The target is an integrase from the Rhizobium/Agrobacterium group: MSRLAKLEKAWVKASAEERLLFLKRVATQDVDLWSAIDPDRQQLIADGRYLLPSTVTRIERIMAKRSIRPDEVTAEIGFPGEGKTLIRALAKGASLRLAMVKALDAWLKRQALRGS

The starting binder is a nanobody, numbered sequentially along its chain: QVQLQESGGGLVAAGGSLRLSCAASGNIGAFGSLGWYRQAPGKERELVASINYEDSTNYADSVKGRFTISRDNAKNTVYLAMASLKPEDTAVYYCAASTSYRRSRGPLRPEYVDYWGQGTQVTVSS

Co-folded model of the target and the binder:
């Protein structure tokens, strides 16, 4: 029996509570996988100029995984020299320019593909 | 995966000094907070010191004035300078890192630690 078949069998047998707990653990440990599951579904990363808390966590995890600093993130998204601006948004919930939010959204989608 | 490796532990006489180092396999500038915990036999793990992305520091009351946390982003290393060591400081010391910037105000809480080192033994003899 393949590993996928074993996973599917366990899922079918699992209670609703076990399924929920499993999904919460997977979602916290593999954000890039979640982004890849339904690439056609839009996911809001911000409320206007303000990043959602889940988006903040995603960016922080990517920075750690890739060993990159906030100023490297802003350089990758076309806003070099804006590292402190990103830090304030991550640490204090400060607003970002809408163009920067849009660029971060595109960047996050690219990071999901890097994990595959 | 980020890995943290402690060094600099050992046996030292009371009143002596040690400096612990924590080398990260990744860039320590990518973390909101870094810190040192310790655990003595039969005791709970406790925060010793933490430092955030703005170099704001926090210390346990039991080590204030004797221990100093610092970091060197160019060397990708976090340090704990320990002076005036006491037998009560005997413990395994663990390096810890948190990715969270928004939860980096105040002491590094253990539930926010994303990466732990394997630990280094510090033994202070009387």

Nothing here is measured in the lab: the structures and binding effects are all computational predictions.

Would G26→L + G29→D + S100→H in the binder be a gain or a loss for binding? A predicted loss. The two CDR1 glycines sit at the fringe of the target's S67, R69 and P70, while S100 in CDR3 grazes the target's E60. Larger side chains may fit poorly here, but the variant has no reliable pose to inspect. The starting design remains the incumbent, the best so far and the base for further swaps.

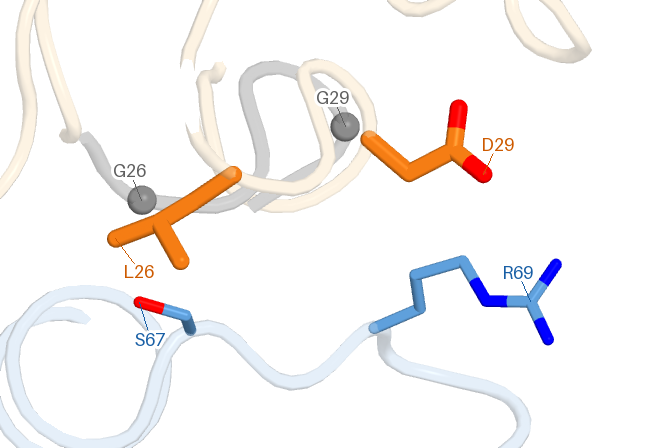
G29→D and G26→L near the target's S67 and R69, with old side chains in gray, new ones in orange and target residues in blue. Dashes in these pictures mark polar contacts in a single prediction; the text follows the consensus of the predictions, so the two can differ.

Is it true that F31→Y + T99→I + R105→G binds more poorly than the incumbent? No, it is predicted to bind more strongly, and all three swaps carry forward. In CDR3, T99 rests against the target's E60 and A64, and I99 reaches R61 as well, plausibly because its larger nonpolar side chain covers more of that helix. Y31 keeps the old ring's contact with the target's A64, and position 105 makes no lasting contact either way.

Elsewhere, the binder's R102 gains a backbone hydrogen bond to E60, while its N27 and Y101 stop packing against R69 and E60, respectively. No single swap can claim the credit.

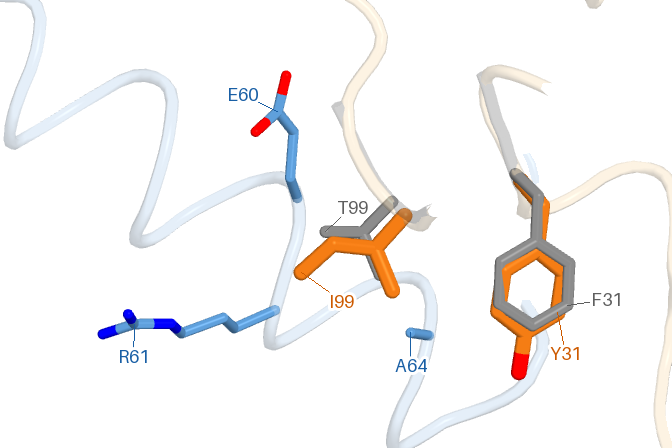
T99→I and F31→Y beside the target's E60, R61 and A64.

Which direction does binding move with G29→F + A30→L + Y31→M? Sharply downward, in the prediction. In the incumbent, these CDR1 residues lie along the target's A64, S67, R69 and P70. The variant cannot be placed with confidence. Two bulky side chains in place of glycine and alanine may crowd the target's loop, though losing the ring at 31 could also matter.

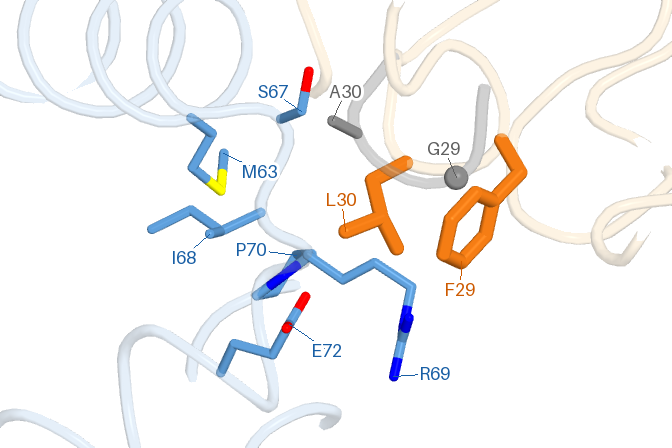
A30→L and G29→F laid onto the incumbent's pose, near the target's S67, I68, R69 and P70.

Does Y101→W compromise binding? It doesn't; it greatly strengthens predicted binding, and this variant becomes the incumbent. The CDR3 tyrosine touches the target's M63, P70, L90 and A91. Tryptophan keeps those contacts and the backbone hydrogen bond to E60, and adds packing against E60 and I87. Its larger double ring probably fills this mostly hydrophobic patch better. The binder's N27 also regains its contact with R69, and its E54 forms a salt bridge with the target's K92.

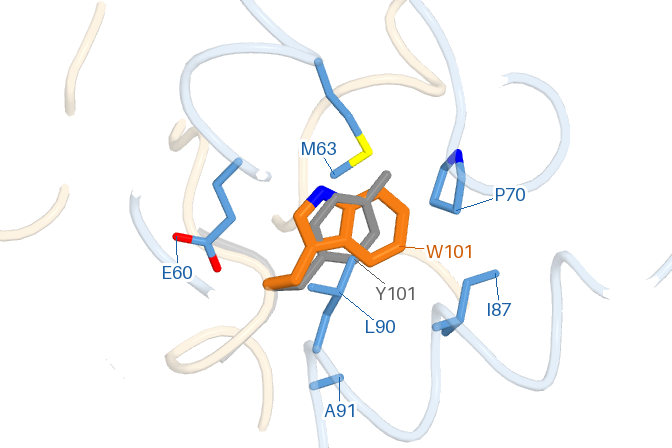
Y101→W among the target's E60, M63, P70, I87, L90 and A91.

Is I99→F + S100→G + R102→H a gain or a loss? A large predicted loss. These swaps flank the binder's W101. In the incumbent, I99 lies against the target's E60, R61 and A64, S100 skims E60, and R102 touches V56 while its backbone bonds to E60. No convincing pose emerges, so it is only a guess that two new rings and a flexible glycine unsettle this stretch of CDR3.

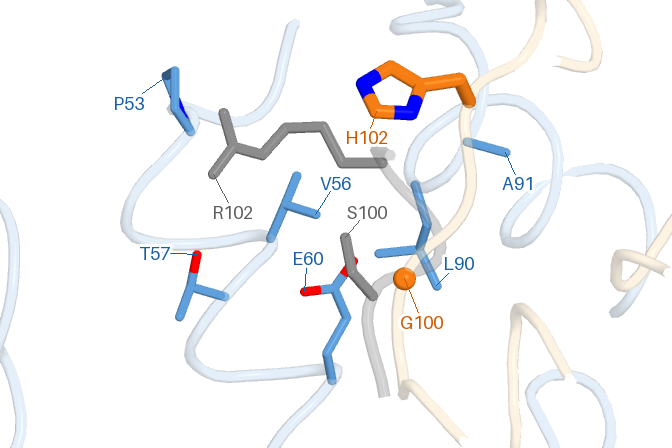
R102→H and S100→G overlaid on the incumbent's pose, near the target's V56, T57 and E60.

Suppose a colleague expects S104→A + G105→N + Y112→D to weaken binding: do the predictions agree? No, computed binding improves, and the three CDR3 swaps join the incumbent. Where G105 has no stable partner, N105 hydrogen-bonds to the backbone of the target's A91. A104 gives up serine's faint touch on A91, and position 112 has no persistent contact before or after. The new bond is a natural explanation, since an amide pairs well with exposed backbone, but that swap is not tested alone.

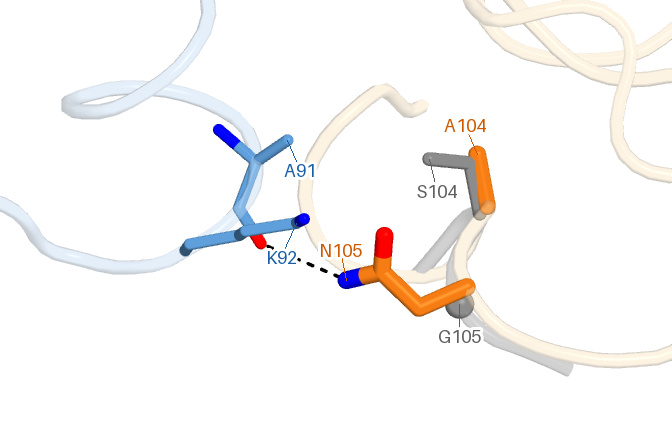
G105→N and S104→A beside the target's A91 and K92.

Where does binding go with A30→F + W101→Q + R102→N? Steeply downward, according to the model. Glutamine cannot match the broad nonpolar face that W101 presents to the target's M63, P70, I87, L90 and A91. That is a likely cause, but A30's contact with the target's S67 and R102's with V56 are also at stake, and there is no dependable pose to consult.

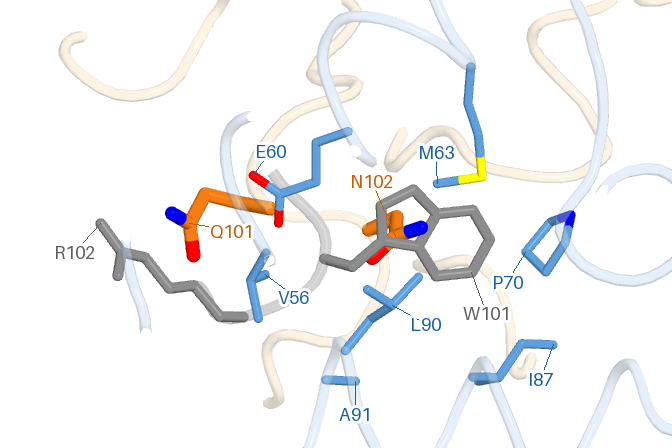
W101→Q and R102→N laid onto the incumbent's pose, with the target's V56, E60, M63 and L90.

Is binding compromised by Y31→W + Y53→M + N105→V? Yes, predicted binding suffers badly. The incumbent's Y31 meets the target's A64, Y53 in CDR2 leans on I87 and A91, and N105 bonds to the A91 backbone. Valine's side chain cannot make that bond, and methionine lacks tyrosine's flat ring. With the variant's placement uncertain, the blame cannot be divided.

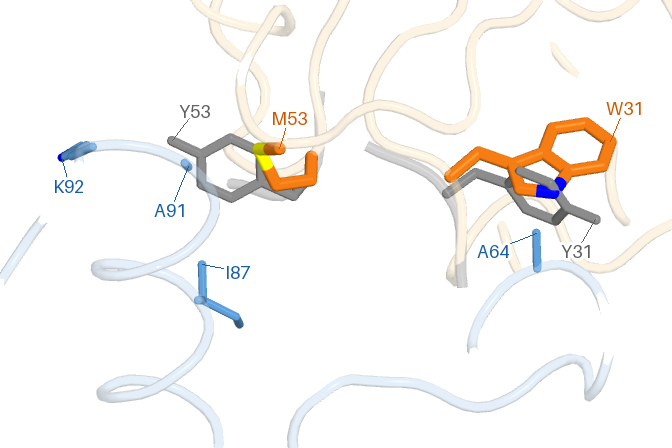
Y53→M and Y31→W with the target's A64, I87, A91 and K92.

Would A30→I + I99→H + N105→D count as a gain or a loss? A heavy loss, as modelled. Some contacts look attractive: I30 adds the target's I68 to S67, and D105 trades the bond to A91 for packing and a salt bridge with K92. But H99 holds only A64, letting go of E60 and R61. The binder's N27 also loses its hydrogen bond and packing with S67, and W101 loses A91. The new contacts apparently cannot pay for the old ones.

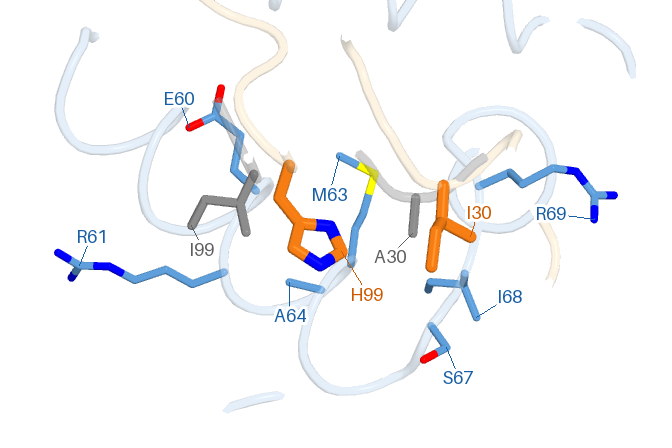
A30→I and I99→H near the target's E60, R61, A64, S67 and I68.

Is it fair to say that A30→D + I99→L + N105→H binds more poorly than the incumbent? Yes, far more poorly in the prediction. Aspartate puts a charge where A30 nestles against the target's S67, leucine moves the branch point of the side chain covering E60, R61 and A64, and histidine replaces the amide bonded to A91. Any of these might hurt, and no trustworthy pose is available to say which.

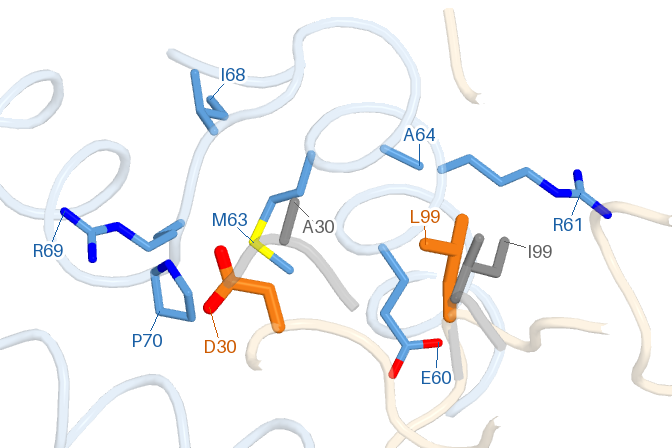
I99→L and A30→D near the target's E60, R61, M63, A64 and I68.

Which way does G29→Q + A30→F + W101→K push binding? A long way down, by the model's estimate. Lysine would bring a charge into the hydrophobic patch that W101 covers, which is usually costly. The other swaps again enlarge small CDR1 residues beside the target's S67 to P70 stretch. Both explanations are inferences, since the variant finds no clear binding position.

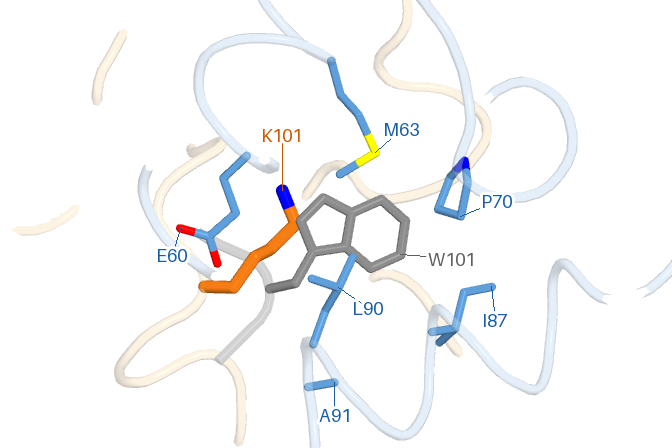
W101→K superimposed on the incumbent's pose, among the target's M63, P70, I87, L90 and A91.

Does Y53→V undermine binding? Yes, computed binding is much weaker. Tyrosine spans the target's I87 and A91, whereas valine reaches only I87. The binder's W101 loses A91 too, and a new contact between its E54 and I87 does not compensate. This lone swap suggests that Y53 both covers the target helix and helps seat W101 against it.

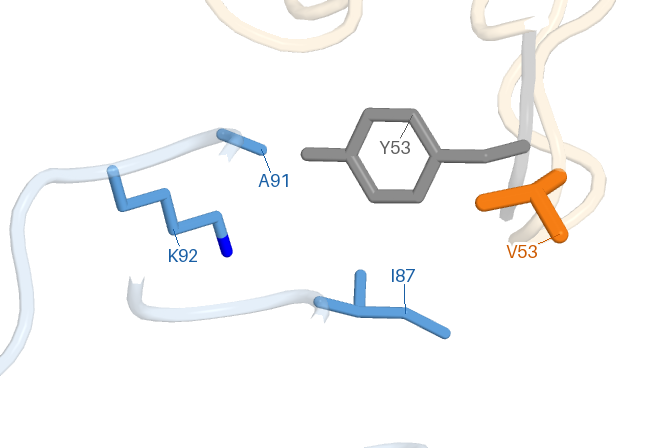
Y53→V beside the target's I87, A91 and K92.

Gain or loss for Y53→I? A large predicted loss. Isoleucine is a carbon bigger than valine, yet it only brushes the target's I87, and both it and the binder's W101 miss A91. Hydrophobicity alone seems insufficient: a side chain that branches near the backbone lacks tyrosine's reach and flat face.

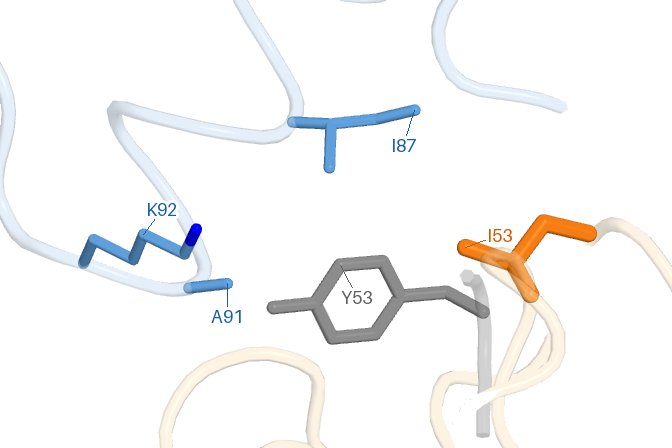
Y53→I with the target's I87, A91 and K92.

Would a colleague be right to expect weaker binding from E54→R + S100→L + R102→W? Yes, it is predicted to be much weaker. The binder's E54 pairs with the target's K92, so arginine could turn attraction into repulsion. Leucine and tryptophan also add bulk where S100 and R102 approach the target's E60 and V56. The modelled complex is too uncertain to confirm either idea.

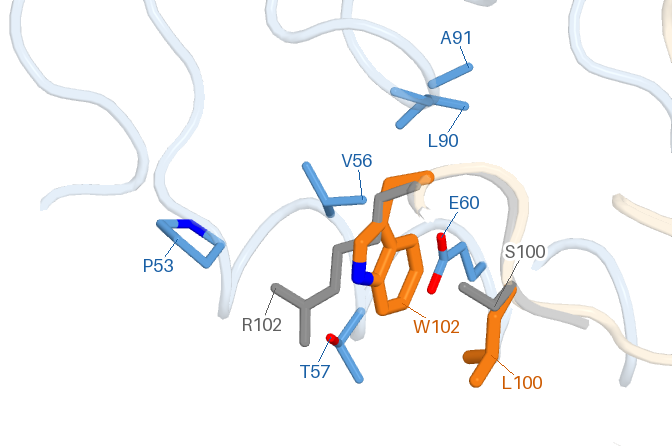
R102→W and S100→L laid onto the incumbent's pose, near the target's P53, V56, T57 and E60.

In which direction does G26→E + Y53→W + I99→Y take binding? Far downward, the model predicts. In the incumbent, G26 just grazes the target's S67, Y53 covers I87 and A91, and I99 fits against E60, R61 and A64. All three grow, and no credible pose results. Keeping a ring at 53 does not protect this combination, though tryptophan's own effect there is unknown.

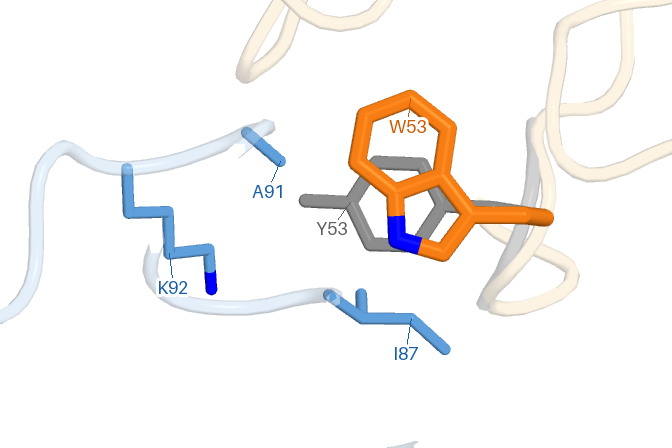
Y53→W overlaid on the incumbent's pose, beside the target's I87, A91 and K92.

Will Y53→E compromise binding? Yes, severely, in the prediction. Glutamate hardly reaches the target's I87 and gives up tyrosine's contact with A91, which the binder's W101 also loses. New contacts from the binder's N27, E54 and N105, to S67, I87 and K92 respectively, fail to offset this. Charge may suit this nonpolar spot poorly, but valine and isoleucine also fail, so the missing tyrosine ring is the simpler explanation.

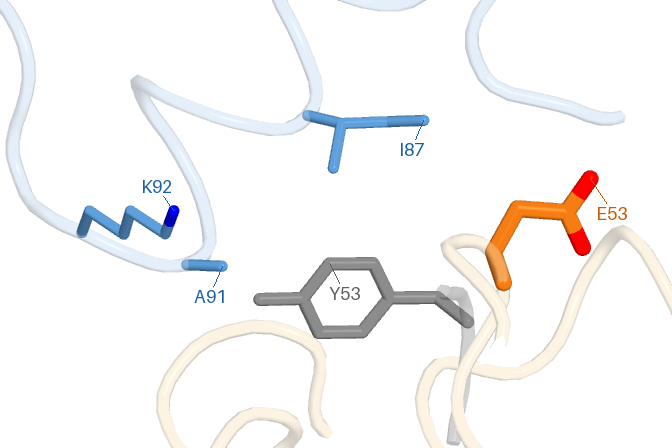
Y53→E near the target's I87, A91 and K92.

The best design overall carries F31→Y + T99→I + Y101→W + S104→A + R105→N + Y112→D, with position 105 changed by way of glycine. It has a confidently modelled interface and is predicted to bind far better than the start.

Its sequence is: QVQLQESGGGLVAAGGSLRLSCAASGNIGAYGSLGWYRQAPGKERELVASINYEDSTNYADSVKGRFTISRDNAKNTVYLAMASLKPEDTAVYYCAASISWRRANGPLRPEDVDYWGQGTQVTVSS

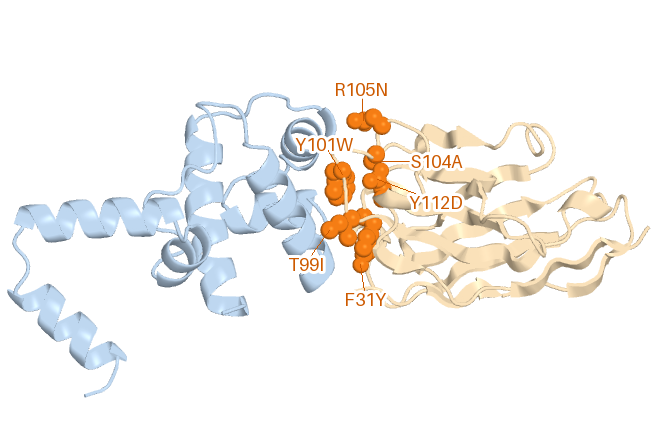
The final complex, with the target in pale blue, the binder in pale orange and side chains that differ from the start as orange spheres.

So what does this target want from a binder? Above all, the predictions favor two aromatic side chains, each supported by single swaps: tryptophan at 101 on the target's M63, P70, I87, L90 and A91, and tyrosine at 53 across I87 and A91.

With less certainty, because they arrive in groups, the predictions favor isoleucine at 99 against the target's E60, R61 and A64, tyrosine at 31 on A64, and asparagine at 105 bonding to the A91 backbone. The favored interface also holds backbone hydrogen bonds from the binder's W101 and R102 to E60 and from its N27 to S67, plus an acidic residue at 54 facing the target's K92.

The clearest thing to avoid is replacing the binder's Y53 with a branched aliphatic or acidic residue. Combinations that enlarge positions 26, 29 or 30, put a polar or charged side chain in place of W101, or rework I99, S100 and R102 also fare poorly in the predictions.